Engineer: How does a small helical protein grip a site where an exposed, largely hydrophobic loop runs beside charged side chains? It has to cover the greasy parts while leaving polar groups with partners or water. Our site is on the preprotein translocase subunit SecB from Faecalicatena contorta.

The target sequence is MGMHLQEYRVTGLTLINEADTSDNNQIKLTYQYKIFDNTASNCKIEAAVILAFSEEEKQDDKSFFVKIVMTGVFSHEDLDEDTLRKHGAKELLPLLRSHIATAMASIGMDSVIIPITRISEFNGSW

The starting minibinder is QSIALIVFAEEINYVRDAPSLDEENYEYLIEFVREMAENIDGGEEQLNLFEMLVKVFDEKIERDPENAEMYKKFKNQVKEIAEKYRKKLAQ

The two are predicted to dock like this:
Amino acid sequence: MGMHLQEYRVTGLTLINEADTSDNNQIKLTYQYKIFDNTASNCKIEAAVILAFSEEEKQDDKSFFVKIVMTGVFSHEDLDEDTLRKHGAKELLPLLRSHIATAMASIGMDSVIIPITRISEFNGSW
Amino acid sequence: QSIALIVFAEEINYVRDAPSLDEENYEYLIEFVREMAENIDGGEEQLNLFEMLVKVFDEKIERDPENAEMYKKFKNQVKEIAEKYRKKLAQ
Repeated sequence: MGMHLQEYRVTGLTLINEADTSDNNQIKLTYQYKIFDNTASNCKIEAAVILAFSEEEKQDDKSFFVKIVMTGVFSHEDLDEDTLRKHGAKELLPLLRSHIATAMASIGMDSVIIPITRISEFNGSW
Repeated sequence: QSIALIVFAEEINYVRDAPSLDEENYEYLIEFVREMAENIDGGEEQLNLFEMLVKVFDEKIERDPENAEMYKKFKNQVKEIAEKYRKKLAQ
């Protein structure tokens, strides 16, 4: 595949852990990404992992929010957006997993794996 | 209770209930399952989730026999991952 990650940077990190462990079943993982500065030979992908209570399951007087944002700079050979999205987001996954593990450990929690069954459907802003 | 295993269980439910997953979706699912086996130490609860996913494929074969060969392929891949994980737990 003619797509290569040139560099990446963690561009955002937010850690709030005020909930107790009995609430873990109410925490949802969201993985989002967007493509920007897209040209025929280069693009940037901003990927975010968010662990938070769903809006329907919010808890009074408790707060849990973990957000990690990573930006990757890619070279490519005039690939379409769907290809860039799938491969770019997938290239960032091992790097995100490493940063997720570090961030979760700092608040005393085990890491997570991003479910990617629907990776081609993920798009948006965070 | 591990957030990783909660996320896995929710993905299994999504896969069971989703009306229109194609072969590419299942290929990404297997990649996710392999990542779980390699990076998460969820013990017996995690093994039970692998086996639950195997049963989901059995249900899909029954409900949608026209695609049974595809479902059997992915079912067998989950079984291989689960067996490797079981051996790791036995160490």

Analyst: Every structure here is modeled, so each effect on binding is a prediction, not a measurement. The binder's first two helices lie against the target loop spanning M109 to R118. Each variant is compared with the reference, the best design so far, and its replacements are dropped unless it takes over that role.

Engineer: What happens with E11->M in the binder's first helix and E31->D in its second?

Analyst: Predicted affinity decreases sharply, and no reliable bound arrangement emerges. Binder E11 hydrogen-bonds to target T117 and forms a salt bridge with target R118, neither of which methionine can reproduce. Aspartate keeps the charge of binder E31 but may fall short of its partner, target K90. Either change could be responsible.

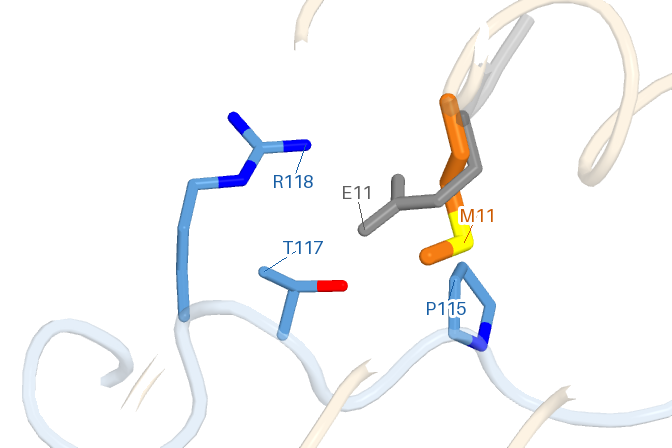
E11->M overlaid on the reference pose near target P115, T117 and R118, with the old side chain gray, the new one orange and target residues blue. Here and below, any dashes link polar atoms that lie close in one sampled model; only those that persist from model to model count as bonds in the text.

Engineer: And A4->G in the first helix with N39->Y in the second?

Analyst: This variant is predicted to bind better and becomes the reference. Binder N39 only grazes target R97 and I113, whereas tyrosine rests against both and hydrogen-bonds to the arginine. Glycine gives up most of alanine's contact with target V112, but binder V7 and I40 now meet that valine. The tyrosine's reach and a closer fit may both contribute.

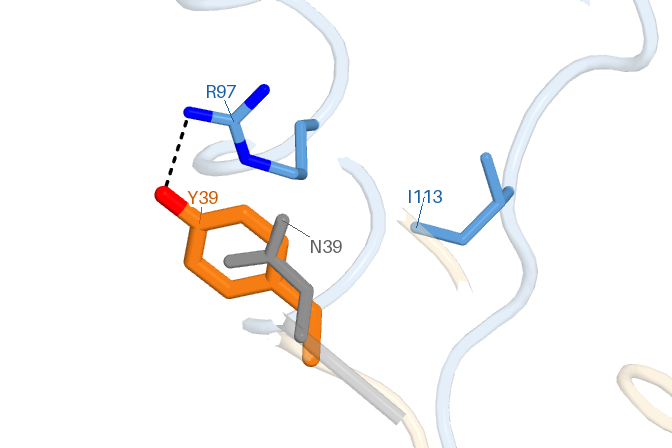
N39->Y beside target R97 and I113.

Engineer: What about N25->F and F32->L, both in the second helix?

Analyst: The variant is predicted to bind far worse, with no dependable placement. Binder N25 hydrogen-bonds to the backbone of target T117, which a phenyl ring cannot do. Binder F32 covers target I113, I114 and P115, and the smaller leucine probably covers that hydrophobic stretch less fully.

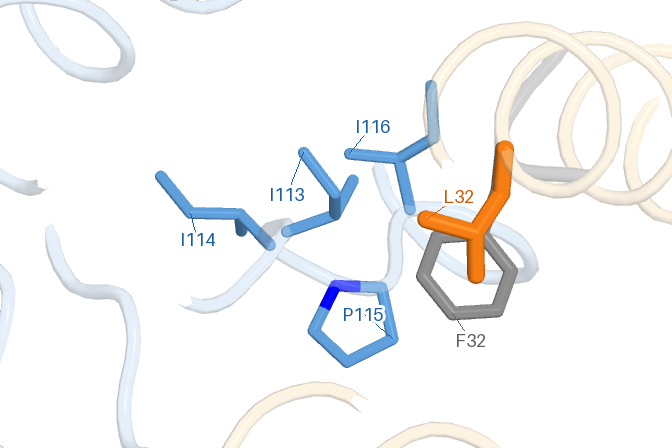
F32->L overlaid on the reference pose, with target I113 through I116.

Engineer: How does Q1->S at the N-terminus fare alongside E31->Y?

Analyst: Predicted affinity increases, so both replacements join the reference. Binder Q1 has no steady contact at this stage, while serine makes a backbone hydrogen bond with target N24. Tyrosine trades glutamate's salt bridge for packing against target K90 and keeps touching target I116; a ring can suit lysine's long carbon chain. Binder E11 also gains a hydrogen bond to the target T117 backbone, though binder I3 leaves target F64 and binder Y28 leaves target T117. Neither replacement can be credited alone.

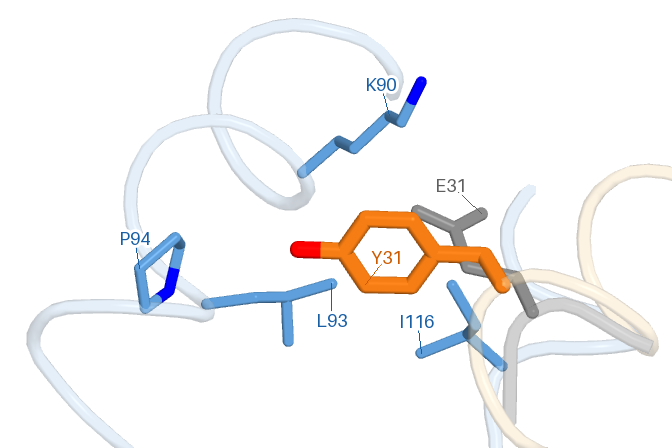
E31->Y among target K90, L93, P94 and I116.

Engineer: Take I3->V and Y14->I, at opposite ends of the first helix.

Analyst: There is a large decrease in predicted affinity, and the docking becomes uncertain. Binder I3 nestles against target N24, I27 and M109, while binder Y14 lies along target R118. Valine is a carbon shorter, and isoleucine lacks a flat face for arginine, so both ends may loosen.

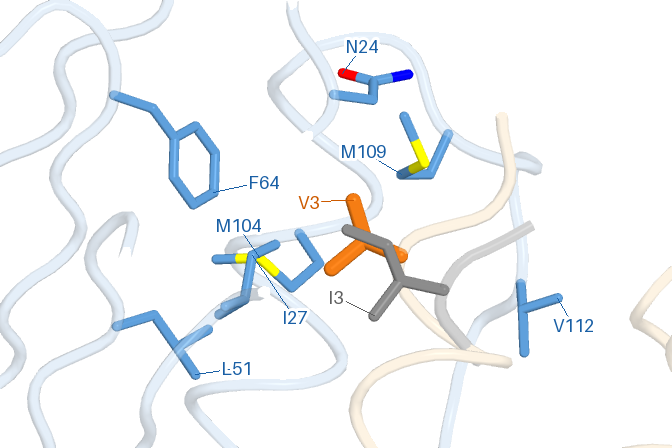
I3->V near target N24, I27, M109 and V112.

Engineer: What do Y28->M and F32->Y do in the second helix?

Analyst: The pair is predicted to bind much worse. Yet methionine still meets target K90, I116 and I119, and the new tyrosine still covers target I113 through P115. The losses appear elsewhere, as binder S1, I3 and I6 all let go of target N24. The binder may shift slightly, but the local contacts don't explain why.

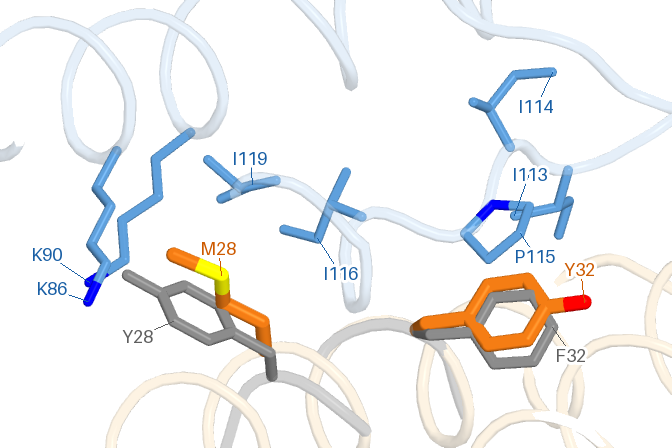
Y28->M and F32->Y with target K90, I113 through I116, and I119.

Engineer: Suppose we pair I3->K with L21->N, in the loop between those helices.

Analyst: Predicted affinity decreases steeply, leaving no trustworthy complex. Lysine brings a charge to where binder I3 meets the hydrophobic target I27 and M109, which is probably costly. Binder L21 only brushes target T117, although replacing it could affect the binder's own loop.

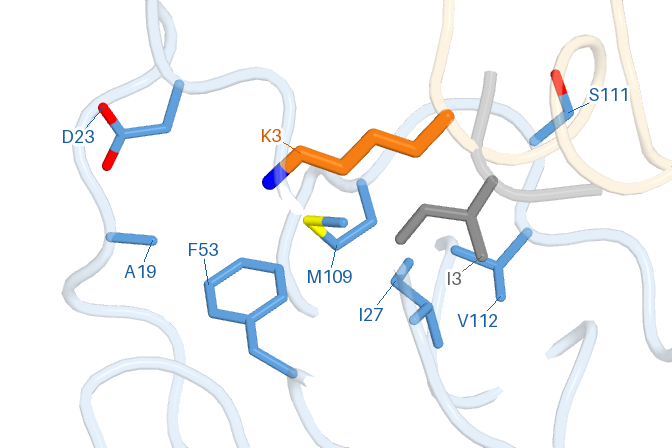
I3->K near target I27, M109 and V112.

Engineer: How about N25->G with E35->Q in the second helix?

Analyst: That design is predicted to bind far worse. Glycine loses asparagine's hydrogen bond to the target T117 backbone. Glutamine still touches target I113, but reduces the salt bridge with target R97 to a neutral hydrogen bond. Binder Y39 also loses its hydrogen bond to that arginine, binder E11 its bond to the T117 backbone, and binder Y31 its contact with target K90. These interactions seem to support one another.

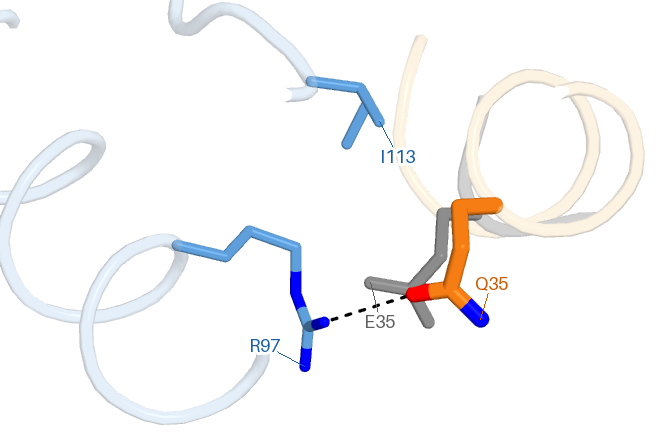
E35->Q beside target R97 and I113.

Engineer: And E10->K in the first helix together with N25->E?

Analyst: A large decrease in predicted affinity follows, with no convincing binding mode. Binder E10 has no steady partner in the reference, although it pairs with target K28 in the starting design, so lysine might be repelled. Glutamate at binder position 25 is longer than asparagine and cannot donate a side-chain hydrogen bond, which may cost the link to target T117.

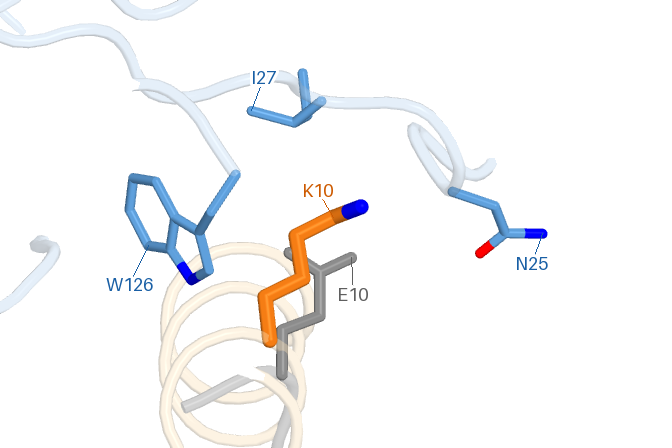
E10->K near target N25, I27 and W126.

Engineer: What if threonine goes in twice, as I3->T and I40->T?

Analyst: The variant is predicted to bind much worse, and its position is unresolved. Binder I40, just past the second helix, leans on target S111, V112 and I113, while binder I3 covers target I27 and M109. Threonine keeps the branching but is smaller and polar, a likely mismatch for these greasy surfaces.

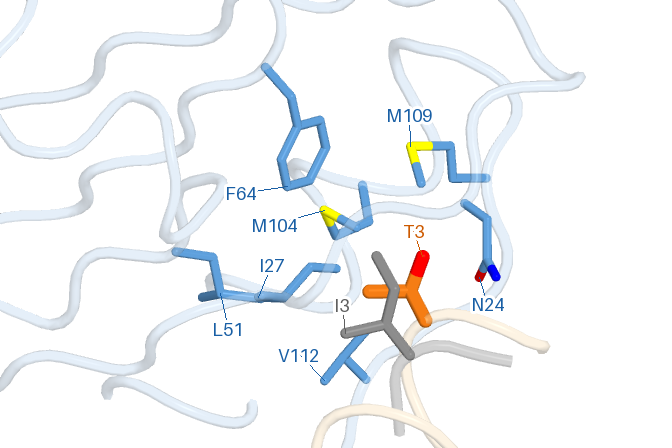
I3->T among target I27, L51, M109 and V112.

Engineer: What comes of S2->D near the N-terminus plus Y39->I?

Analyst: Predicted affinity decreases greatly, without a credible docked structure. Isoleucine has neither the ring nor the hydroxyl with which binder Y39 engages target R97. Binder S2 lightly touches target N24 and D110, so aspartate may also bring like charges together.

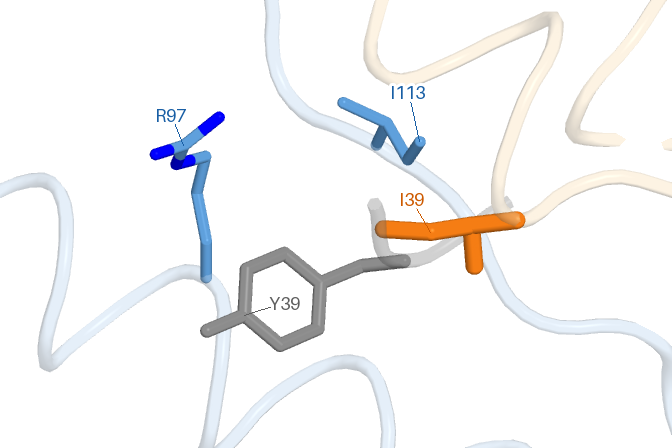
Y39->I beside target R97 and I113.

Engineer: Consider I6->A and E11->R in the first helix.

Analyst: Together they are predicted to bind far worse, with no settled orientation. Alanine trims away the bulk that binder I6 sets against target N24 and N25. Arginine puts a positive charge where binder E11 pairs with target R118, plausibly turning attraction into repulsion.

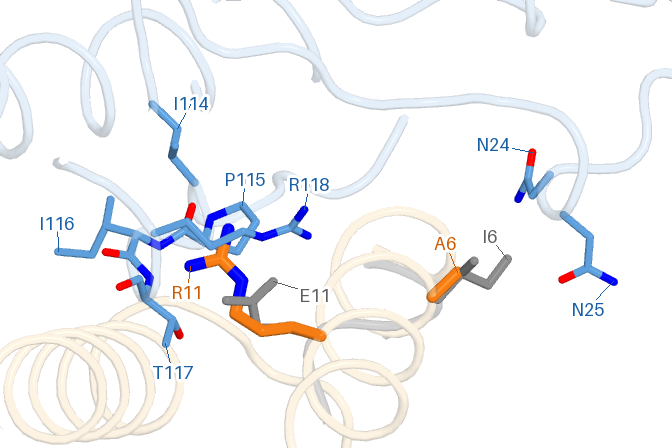
E11->R and I6->A overlaid on the reference pose, with target N24, N25, T117 and R118.

Engineer: What about E11->K combined with E35->M?

Analyst: Predicted affinity decreases heavily, and the complex is poorly defined. The two binder glutamates form salt bridges with target R118 and R97, respectively. Lysine reverses one charge and methionine removes the other, so neither bridge can form, even if methionine could still touch target I113.

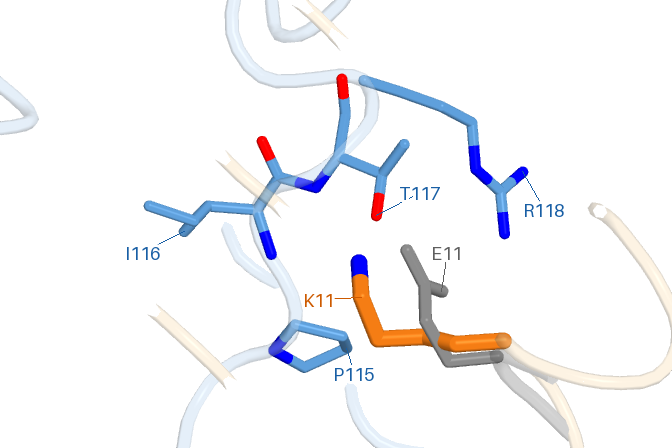
E11->K overlaid on the reference pose near target P115, T117 and R118.

Engineer: And I3->V, this time with E11->T?

Analyst: This combination is predicted to bind much worse and cannot be placed reliably. Threonine can hydrogen-bond, but it is uncharged and probably too short to span target T117 and R118 as binder E11 does. Valine may again underfill the space beside target I27 and M109, though it never appears alone.

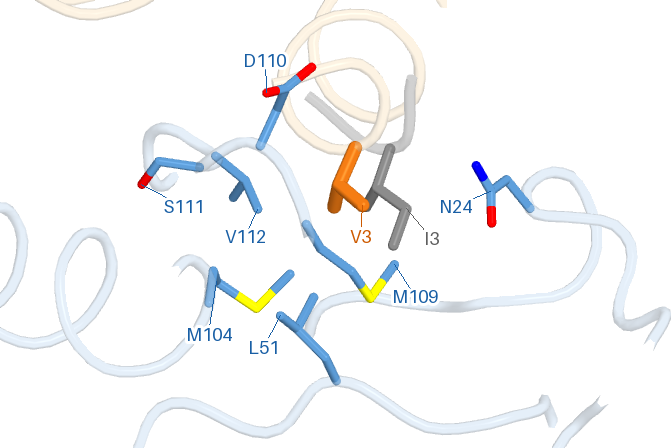
I3->V overlaid on the reference pose near target N24, M109 and V112.

Engineer: How does Y28->W do with F32->Y?

Analyst: Predicted affinity is essentially unchanged, and the reference stays. Tryptophan retains the contacts with target K90, I116 and I119 and adds target T117, while tyrosine covers the same stretch as phenylalanine. However, binder E11 loses its bond to the target T117 backbone, and binder Y31 slips off target K90. Since F32->Y also accompanies Y28->M, the contrast suggests that binder position 28 prefers a large ring to a flexible chain.

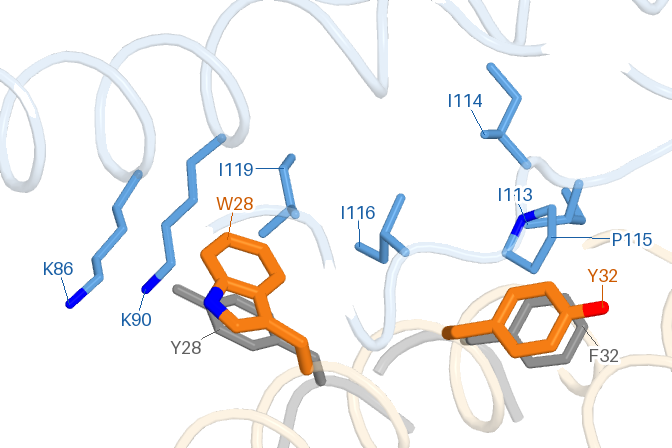
Y28->W and F32->Y with target K90, I113 through I116, and I119.

Engineer: What happens with the neighbors Y28->F and L29->T?

Analyst: The variant is predicted to bind far worse, with no clear bound state. Phenylalanine keeps the ring that meets target K90, I116 and I119, dropping only the hydroxyl. Threonine shortens binder L29, which rests on target T117, and is less comfortable in a helix. That may be the costlier change, but a role for the hydroxyl remains possible.

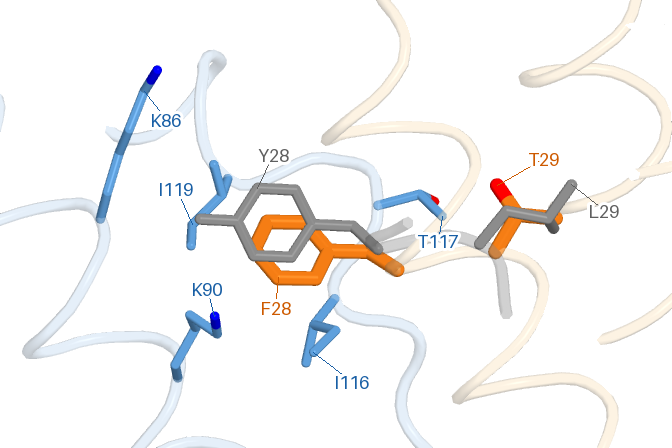
Y28->F and L29->T near target K90, I116, T117 and I119.

Engineer: Now E11->F with I40->L?

Analyst: Predicted affinity decreases sharply, and the binder finds no well-supported position. Phenylalanine might lie against target P115, but cannot supply glutamate's bonds to target T117 and R118. Leucine matches binder I40 in size yet branches differently, which could alter its fit along target S111 through I113.

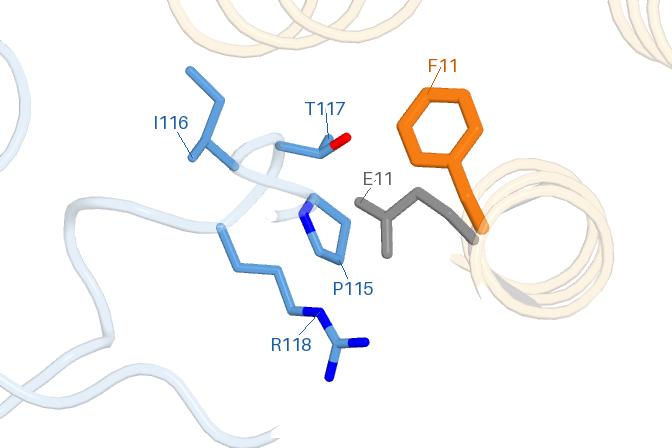
E11->F overlaid on the reference pose, with target P115 through R118.

Engineer: What of Y14->D in the first helix and E24->H in the second?

Analyst: These are predicted to bind much worse, again without a dependable geometry. Aspartate could attract target R118, but lacks the broad surface that binder Y14 lays against it. Histidine, mostly neutral, probably forfeits the salt bridge from binder E24 to target K86.

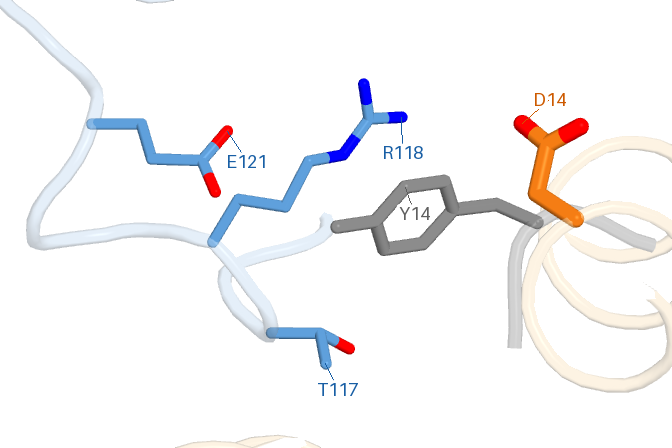
Y14->D overlaid on the reference pose near target T117, R118 and E121.

Engineer: And Y28->P with I40->V?

Analyst: The decrease in predicted affinity is large, and the binding mode is uncertain. Proline removes the ring facing target K90, I116 and I119 and is likely to distort the binder's second helix. Valine also offers less surface to target V112 and I113.

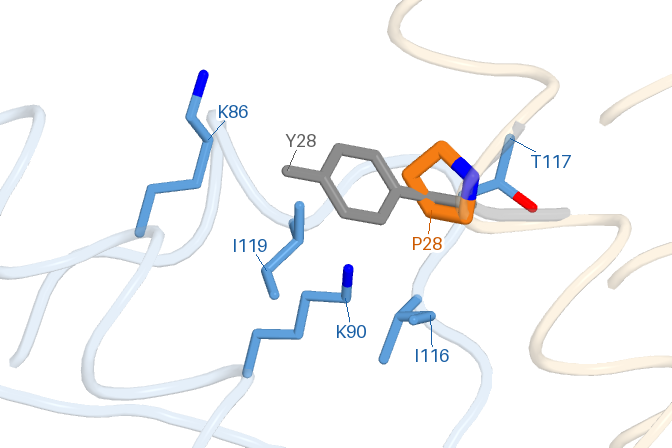
Y28->P overlaid on the reference pose near target K90, I116 and I119.

Engineer: Which design comes out best overall?

Analyst: The one carrying Q1->S, A4->G, E31->Y and N39->Y. It is predicted to bind far better than the start, with a confidently modeled interface.

Its sequence is SSIGLIVFAEEINYVRDAPSLDEENYEYLIYFVREMAEYIDGGEEQLNLFEMLVKVFDEKIERDPENAEMYKKFKNQVKEIAEKYRKKLAQ

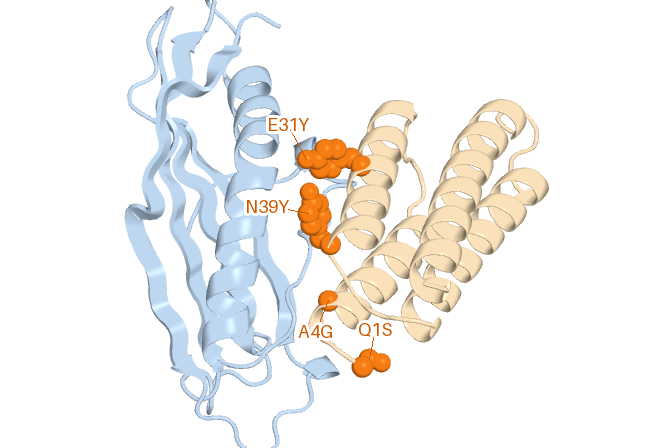
The whole final complex, with the target pale blue, the binder pale orange and side chains that differ from the start as orange spheres.

Engineer: So what does this target want from a binder?

Analyst: The predictions favor hydrophobic cover held in place by polar bonds, though paired replacements leave individual contributions uncertain. Binder I3 and I6 fit around target N24, while binder V7, F32, M36 and I40 cover the target loop from S111 to P115. Aromatic rings suit binder positions 14, 28, 31 and 39, facing target R118, K90, I116 and R97. Glutamates at binder positions 11, 24 and 35 pair with target R118, K86 and R97, and binder N25 holds the target T117 backbone. Small residues work at binder positions 1 and 4.

The predictions argue against neutralizing or reversing those glutamates, replacing binder N25, shrinking the isoleucines or making them polar, and trading the rings for non-aromatic side chains. Still, a salt bridge is not always worth keeping, since the favored design meets target K90 with tyrosine in place of glutamate.